Mutating a minibinder against a Weissella sigma factor

The target is a sigma-70 family RNA polymerase sigma factor from Weissella.

Target sequence: MADKYDRLLSDYYTGLLNKKLQMFEELEISQILRLSRPDEYRDLKRTIDILDNVIAALRPIHKDILRARYGDKLPYAALSVRFNKSETALHNWKNKAKQRMREAGV

Starting binder sequence: MSNAEVVRIIIKSFYKRGIEMFKNTGEAKWLVEVMGDALKRPSEEAKELLRRMIEILDNPNLSPEERQERVFKLLRELLEVVEKEEAQ

Computed backbone of the complex, before any changes:
């Protein structure tokens, strides 16, 4: 079951968060966005900054695992083979990233 | 800003982004949600059109071209609905 952090990591690695940010800078559509979602530009920039920092602090192997899971959408069986780790170990690493996100305020 | 102006701007944004937005539909779904949040007192008819747009974008059995065609049809219908409601 996908939780908030699964969706947020997916949106981060697929580029959706940055695409949303770019629309707040575009003529006409930004007008609608500022009216209907007045806090979202600030919240989006804050969220991206937090995610950049959390991910930058991870070991290289953990960065690779997250990109493969959330960017490339690989199932855990494939991640287990690629990274030579049990699915349990992969879930443990994922949960550590989620905990850091939670502690950072996302 | 009138509801019709909101819908026209969203239609333009869909045109600018083209077929790519219908291949991976997260951006398109977000734009539909933004439009829905921006509409003032939308009628039940307008709300139903918004729901149908999301259903089309979430349908794994449709090609990007089918999604594009059907979403644009619904966007034009929504524009007609909001324009008619403003004229009253």
């Amino acid at each position: 079951m996908a939780d908030k952090y699964d969706r947020l990591l997916s949106d981060y690695y697929t580029g959706l968060l940055n695409k949303k940010l770019q629309m707040f800078e575009e003529l006409e559509i930004s007008q609608i966005l500022r009216l209907s979602r007045p806090d979202e530009y600030r919240d989006l920039k804050r969220t991206i900054d937090i995610l950049d920092n959390v991910i930058a602090a991870l070991r290289p192997i953990h960065k690779d695992i997250l990109r493969a899971r959330y960017g490339d959408k690989l199932p855990y069986a494939a991640l287990s083979v690629r990274f030579n780790k049990s699915e349990t170990a992969l879930h443990n690493w994922k949960n550590k990233a989620k905990q850091r996100m939670r502690e950072a305020g996302v | 800003m009138s509801n019709a102006e909101v819908v026209r701007i969203i239609i333009k944004s869909f045109y600018k982004r083209g077929i790519e937005m219908f291949k991976n539909t997260g951006e398109a779904k977000w734009l539909v949600e933004v439009m829905g949040d921006a509409l003032k007192r939308p009628s039940e008819e307008a709300k139903e059109l918004l729901r149908r747009m999301i259903e089309i974008l979430d349908n794994p059995n449709l090609s990007p071209e089918e999604r594009q065609e059907r979403v644009f049809k619904l966007l034009r219908e929504l524009l007609e609905v909001v324009e008619k409601e403003e004229a009253q």

All structures and binding outcomes here are computed predictions, not measurements.

1. The starting binder is the first working design. Its Ala38, in helix 3, grazes target Ile32 and Ser36. Does Ala38Asp make binding tighter, looser or the same? Prediction: Looser. The aspartate meets Ile32 and hydrogen-bonds to Ser36, but that bond may not repay the cost of placing a charge beside a hydrophobic side chain.

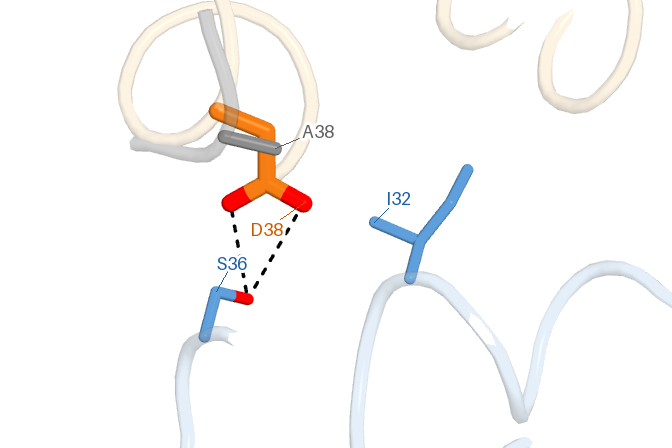
Ala38Asp beside target Ile32 and Ser36, with the old side chain gray, the new one orange and target residues blue. Only one of the repeated predictions is pictured each time, with dashes for its possible hydrogen bonds; only those that persist from model to model count as bonds in the text.

2. Binder Ile9, in helix 1, rests against target Glu28, Ile29 and Ile32, while binder Leu31, in helix 3, meets target Met23. Does Ile9Val + Leu31Thr make the association less stable? Prediction: Yes, much less stable. Val9 loses Ile29, which binder Ile10 picks up, and Thr31 keeps Met23. Shrinking both side chains probably thins the hydrophobic packing, though their effects cannot be separated.

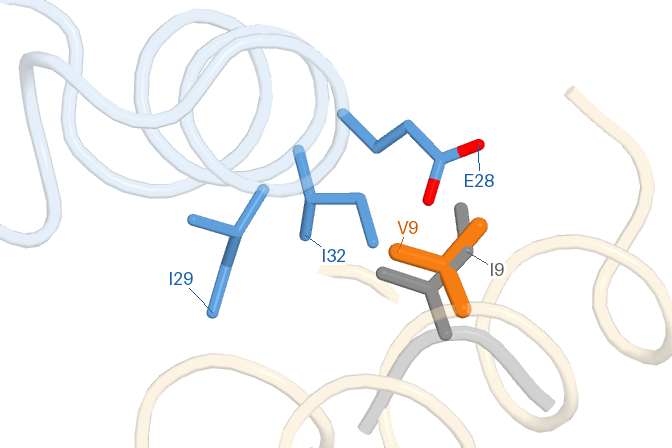
Ile9Val with target Glu28, Ile29 and Ile32.

3. Binder Val34, in helix 3, sits against target Leu33 and Arg37. Does Val34Ile belong under stronger binder, weaker binder or no change? Prediction: Weaker binder. Isoleucine keeps the same partners, and binder Ser13 gains contact with target Ile29. The contacts show no loss, but the extra carbon may crowd a snug site.

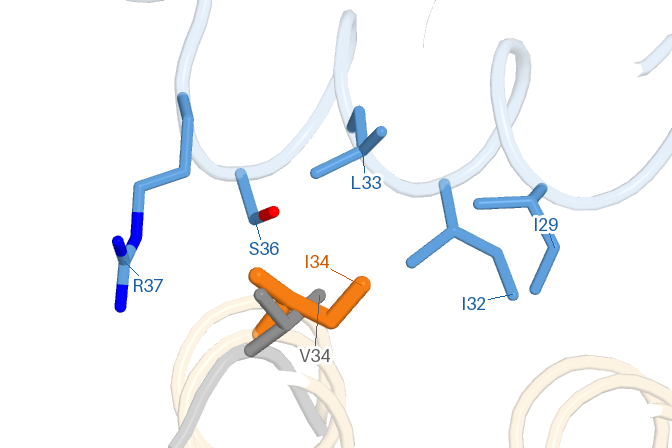
Val34Ile among target Ile29, Ile32, Leu33, Ser36 and Arg37.

4. Binder Val6, in helix 1, leans on target Ile32. Is Val6Thr affinity-enhancing, affinity-reducing or affinity-neutral? Prediction: Affinity-enhancing, and this variant becomes the working design. Threonine only brushes Ile32, so the contacts do not explain the gain. It resembles valine in shape, and its hydroxyl might suit a partly exposed position.

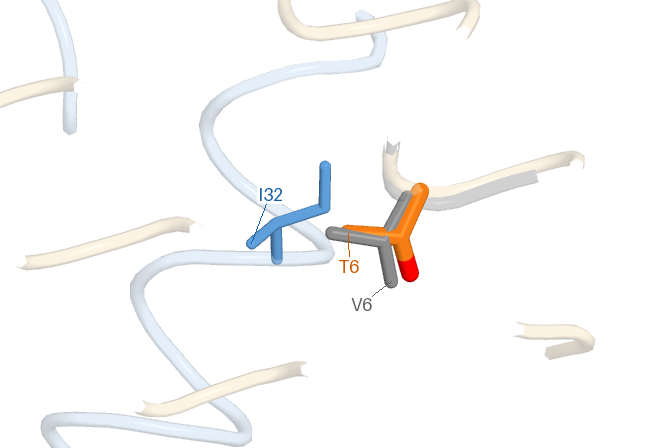
Val6Thr next to target Ile32.

5. Binder Tyr15, in helix 1, has no lasting contact with the target. Would you regret ordering Tyr15Arg, as far as binding goes? Prediction: Not really; binding is about the same. Arginine also stays clear of the target, which likely explains the indifference. The working design keeps tyrosine.

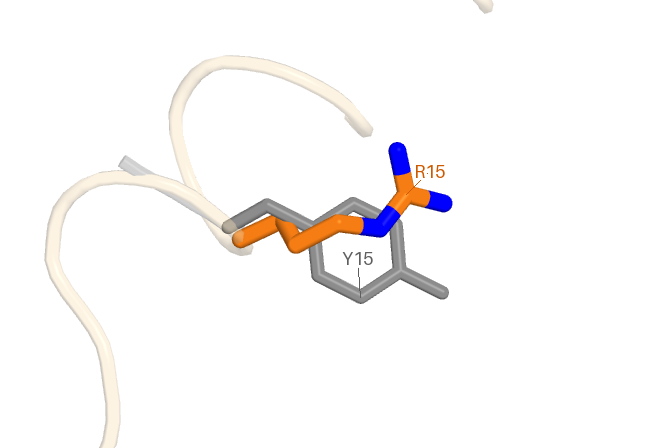
Tyr15Arg, with no target residue near enough to draw.

6. Binder Glu5, in helix 1, makes no steady target contact, and binder Gly26, in helix 3, skims target Leu16. What is your verdict on Glu5Lys + Gly26Glu: tighter, looser or the same? Prediction: About the same. Lys5 finds no partner and Glu26 stays at the margin of Leu16, although binder Glu27 now reaches that leucine. Both new charges can probably remain in water. Neither mutation is kept.

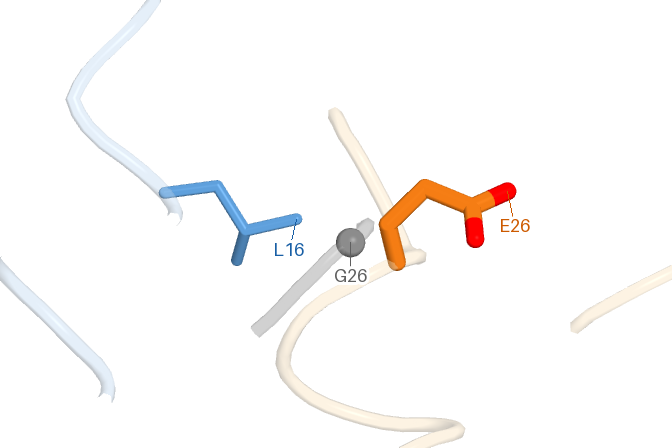
Gly26Glu near target Leu16.

7. In binder helix 1, Ser13 lightly touches target Met23, and Tyr15 lies off the interface. Does Ser13Ala + Tyr15Arg destabilise the association? Prediction: No, it becomes more stable, and both mutations enter the working design. Ala13 grazes target Ile29, Arg15 has no partner, and binder Glu27 gains target Leu16. Since Tyr15Arg alone changed little, Ser13Ala is the likelier cause: alanine favors helices and suits nonpolar neighbours.

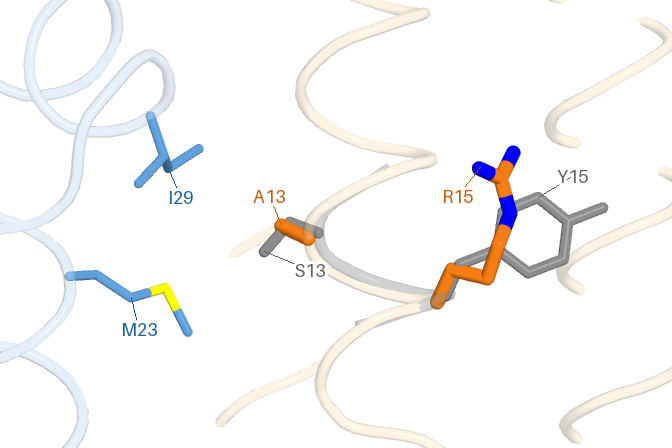
Ser13Ala + Tyr15Arg, with target Met23 and Ile29.

8. Binder Met1, in the opening loop, contacts target Gln31 and Ile32. Binder Glu27, in helix 3, lies along target Leu16, Lys19 and Met23. Where would you sort Met1Phe + Glu27Arg: stronger binder, weaker binder or no change? Prediction: Much weaker binder. The model cannot place it reliably, so its new contacts are unknown. Arginine might be repelled by Lys19, but either mutation could be responsible.

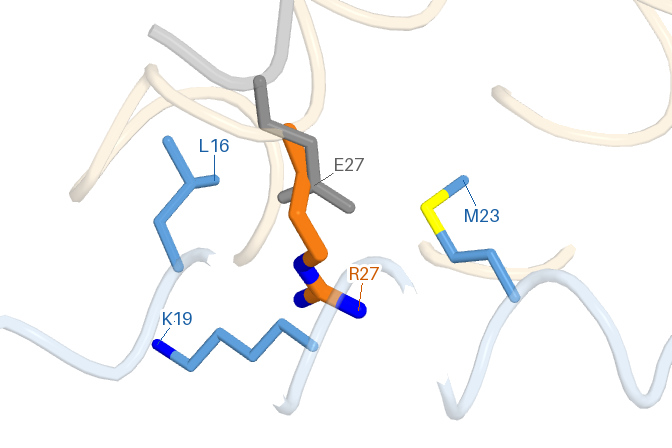
Glu27Arg with target Leu16, Lys19 and Met23.

9. Binder Gly26 has only a glancing contact with target Leu16. How would you categorise Gly26Tyr: affinity-enhancing, affinity-reducing or affinity-neutral? Prediction: Strongly affinity-reducing. Tyrosine settles against Leu16, while binder Glu27 loses it. Glutamate was tolerated at position 26 in variant 6, so the trouble is probably the bulky ring rather than the loss of glycine.

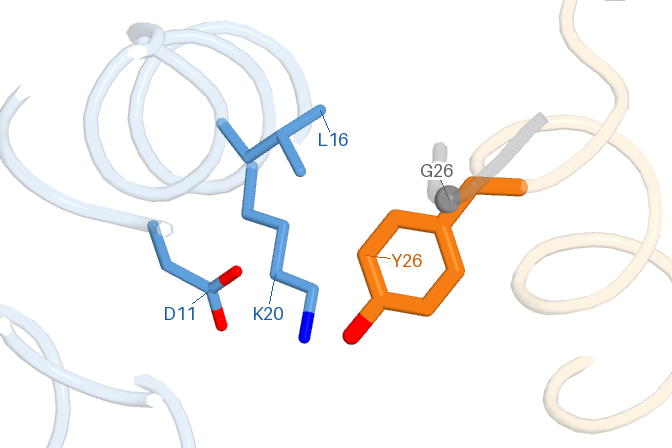
Gly26Tyr with target Asp11, Leu16 and Lys20.

10. Binder Ile9 spans target Glu28, Ile29 and Ile32. For binding, is Ile9Gly an order you would regret? Prediction: Probably; binding gets far worse. Glycine retains just a faint contact with Ile32. Removing the side chain likely leaves a gap in the hydrophobic packing and may also loosen helix 1.

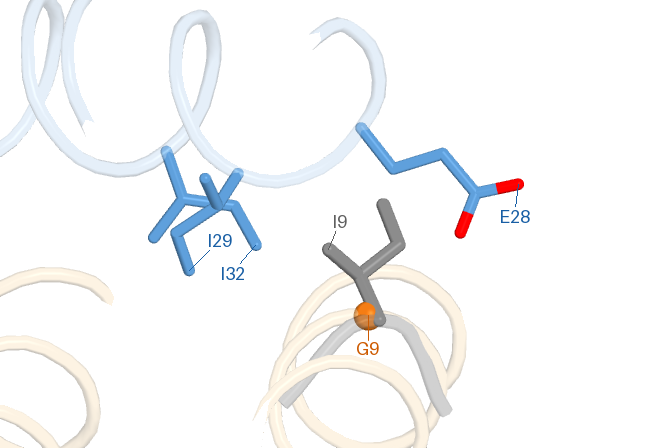
Ile9Gly opposite target Glu28, Ile29 and Ile32.

11. Binder Glu33, in helix 3, just reaches target Arg37. Is binding tighter, looser or the same with Glu33Ile? Prediction: Looser. Isoleucine stays marginal to Arg37, while binder Thr6 and Glu27 lose their respective contacts with target Ile32 and Leu16. Removing a negative charge near the arginine may cost some attraction, even without a salt bridge.

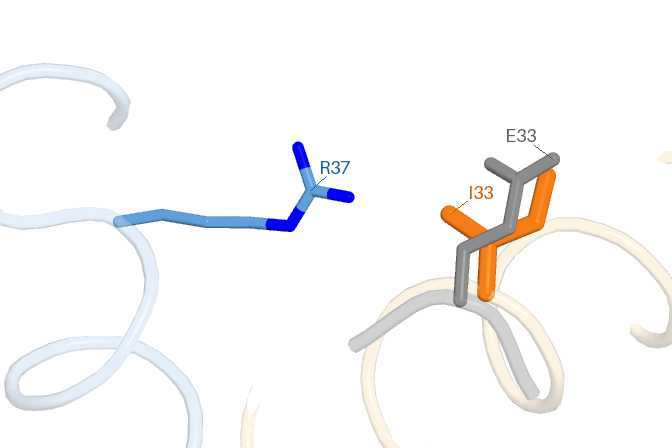
Glu33Ile near target Arg37.

12. Binder Arg17, in helix 1, lies against target Met23 and forms a salt bridge with target Glu26. Does Arg17Tyr lower the stability of the complex? Prediction: Yes, by a large margin. Tyrosine keeps Met23 but cannot form the salt bridge, a likely cause of the drop. Binder Met21 gains Met23 and binder Glu27 loses it, suggesting that the ring also disturbs nearby packing.

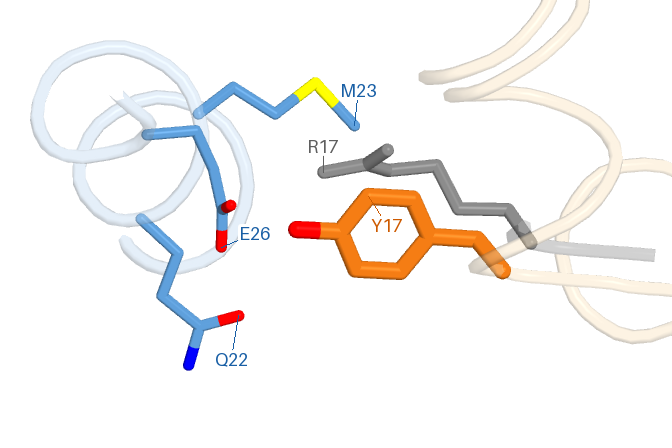
Arg17Tyr with target Gln22, Met23 and Glu26.

13. Binder Leu75, in helix 5, has no persistent target contact. Does Leu75Gln give a stronger binder, a weaker binder or no change? Prediction: Stronger binder, and the working design takes on the mutation. Glutamine does not engage the target either, so the contacts offer no explanation. An indirect effect on the binder's fold is possible.

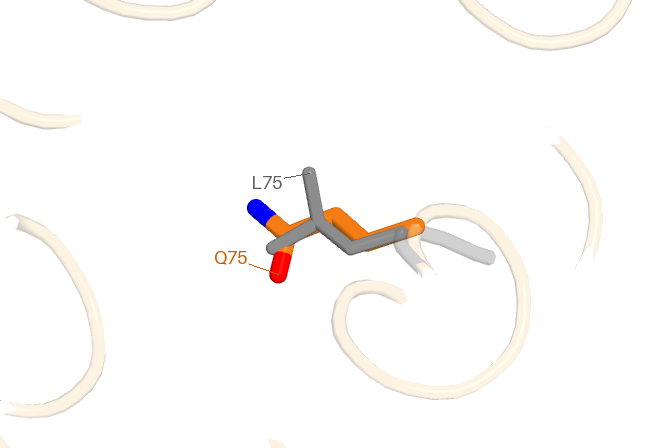
Leu75Gln, with no target residue within drawing range.

14. Binder Glu27 contacts target Leu16, Lys19 and Met23. Which label fits Glu27Phe: affinity-enhancing, affinity-reducing or affinity-neutral? Prediction: Strongly affinity-reducing. Phenylalanine touches the same residues but offers no negative charge to Lys19. Variant 8 also removed this charge, so a preference for an acidic side chain is plausible.

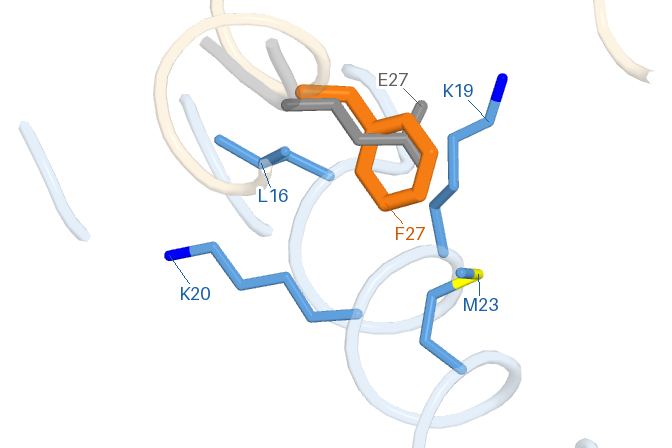
Glu27Phe among target Leu16, Lys19, Lys20 and Met23.

15. Binder Ile9 meets target Glu28, Ile29 and Ile32, and binder Arg17 engages target Met23 and Glu26. Would ordering Ile9Val + Arg17Gly be a cause for regret? Prediction: Probably; binding gets worse. Val9 keeps its partners, but Gly17 loses contact with the target. Binder Ile10 shifts from Ile32 to Ile29, and binder Glu27 gains a salt bridge to target Lys19. Losing the arginine may matter, as in variant 12, but valine could contribute too.

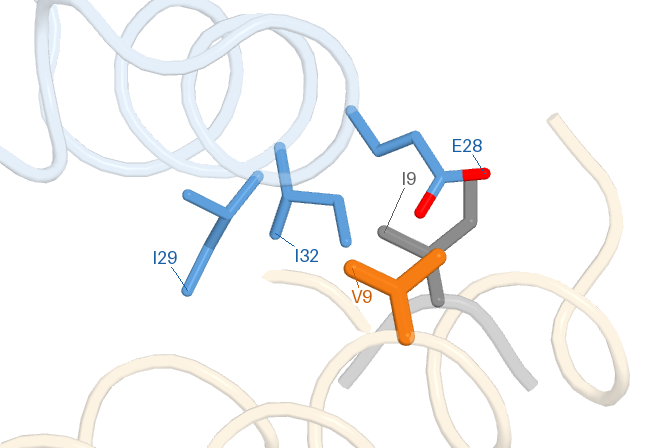
Ile9Val facing target Glu28, Ile29 and Ile32.

16. Binder Leu31 now rests on target Met23 and Ile29, while binder Glu33 brushes target Arg37. Does Leu31Phe + Glu33Asp leave binding tighter, looser or the same? Prediction: Far looser. Both positions keep their partners, yet binder Lys16 loses a salt bridge to target Glu26, binder Glu27 loses Met23, and binder Trp30 loses target Glu40. The larger ring may wedge the surfaces apart, though the shorter acid could share the blame.

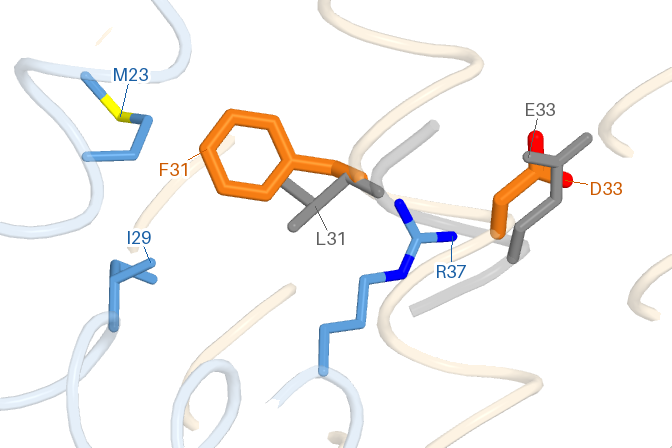
Leu31Phe + Glu33Asp with target Met23, Ile29 and Arg37.

17. Binder Gly26 and Glu33 lie at the fringes of target Leu16 and Arg37, respectively. Is the association less stable with Gly26Tyr + Glu33Lys? Prediction: Yes, much less stable. Tyr26 presses against Leu16, and Lys33 only skims Arg37. The tyrosine may suffice to explain this, given variant 9, although lysine also puts like charges close together.

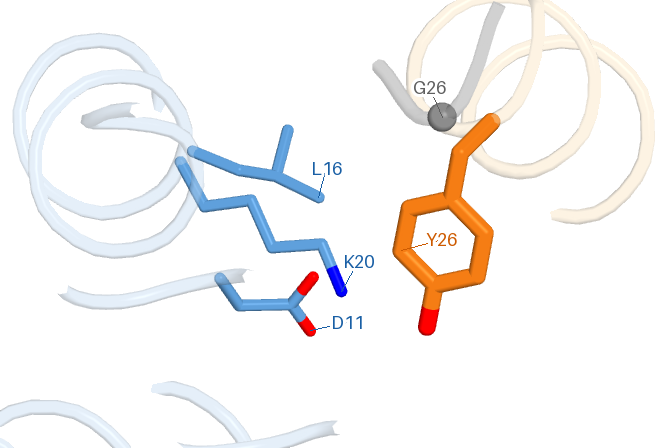
Gly26Tyr beside target Asp11, Leu16 and Lys20.

18. In binder helix 3, Val34 contacts target Leu33 and Arg37, and Asp37 forms a salt bridge with that arginine. Which bin takes Val34Leu + Asp37Asn: stronger binder, weaker binder or no change? Prediction: Much weaker binder. No trustworthy arrangement emerges from which to read contacts. Crowding at position 34 and lost charge at position 37 are both plausible causes.

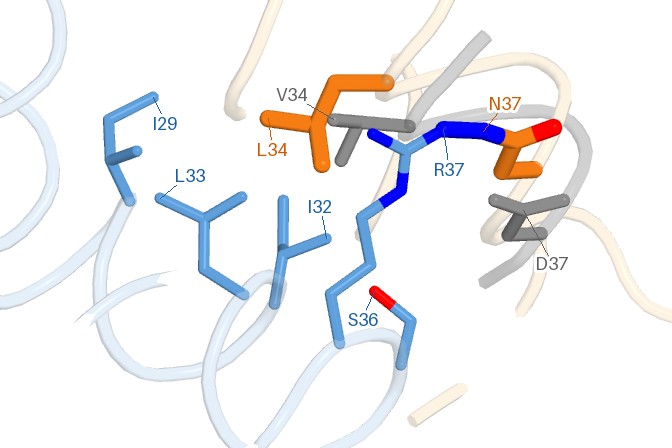
Val34Leu + Asp37Asn with target Ile29, Ile32, Leu33, Ser36 and Arg37.

19. Binder Asp37 pairs its charge with target Arg37. Is Asp37Pro affinity-enhancing, affinity-reducing or affinity-neutral? Prediction: Strongly affinity-reducing. Proline contacts target Ser36, and binder Val34 gains a backbone hydrogen bond to that serine, but the salt bridge is gone. That loss probably hurts, and proline may also distort helix 3.

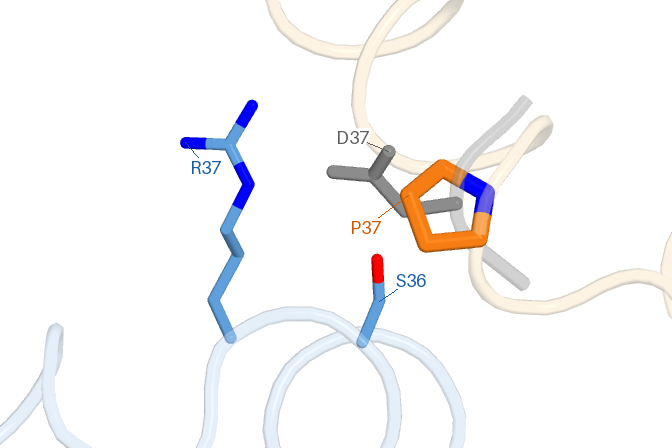
Asp37Pro with target Ser36 and Arg37.

The best design overall is variant 13, carrying Val6Thr + Ser13Ala + Tyr15Arg + Leu75Gln. It is predicted to bind far better than the starting binder, with a confidently modelled interface.

Final binder sequence: MSNAETVRIIIKAFRKRGIEMFKNTGEAKWLVEVMGDALKRPSEEAKELLRRMIEILDNPNLSPEERQERVFKLQRELLEVVEKEEAQ

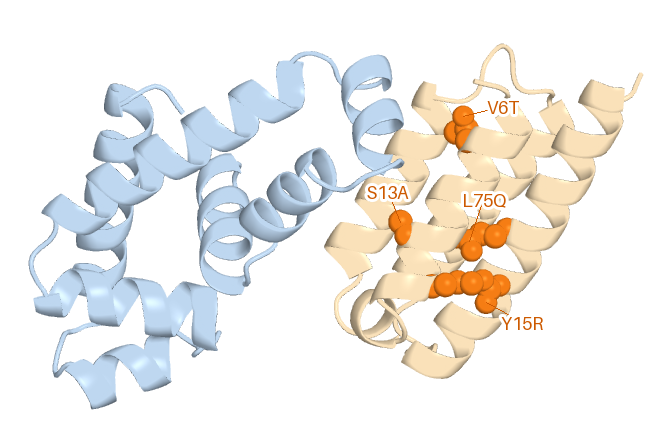
The final complex, with the target pale blue, the binder pale orange and side chains that differ from the start shown as orange spheres.

For this target, the predictions favor closely fitted hydrophobic side chains on binder helices 1 and 3. Binder Ile9, Leu31 and Val34 cover target Met23, Ile29, Ile32 and Leu33, with Met1, Thr6 and Ile10 adding contact at Ile32. Binder Trp30, never mutated here, spans target Lys20, Met23, Phe24 and Leu33 and hydrogen-bonds to target Glu40. Threonine is preferred to valine at binder position 6, and alanine probably to serine at 13.

Around this patch, the predictions favor complementary charges. Binder Lys12 pairs with target Glu28, binder Lys16 and Arg17 with target Glu26, and binder Asp37 with target Arg37. Glutamate suits binder positions 27 and 33, near target Lys19 and Arg37. Away from the interface, glutamine is favored at binder position 75, for unclear reasons.

The predictions argue against stripping the side chain from binder position 9, enlarging 34, or placing tyrosine at 26 or aspartate at 38. They also disfavor removing the charges at 17, 27, 33 and 37. Resizing Leu31 looks risky, though it was only tried alongside other mutations. A new contact alone is a poor guide, since several variants gain one and are still predicted to bind worse.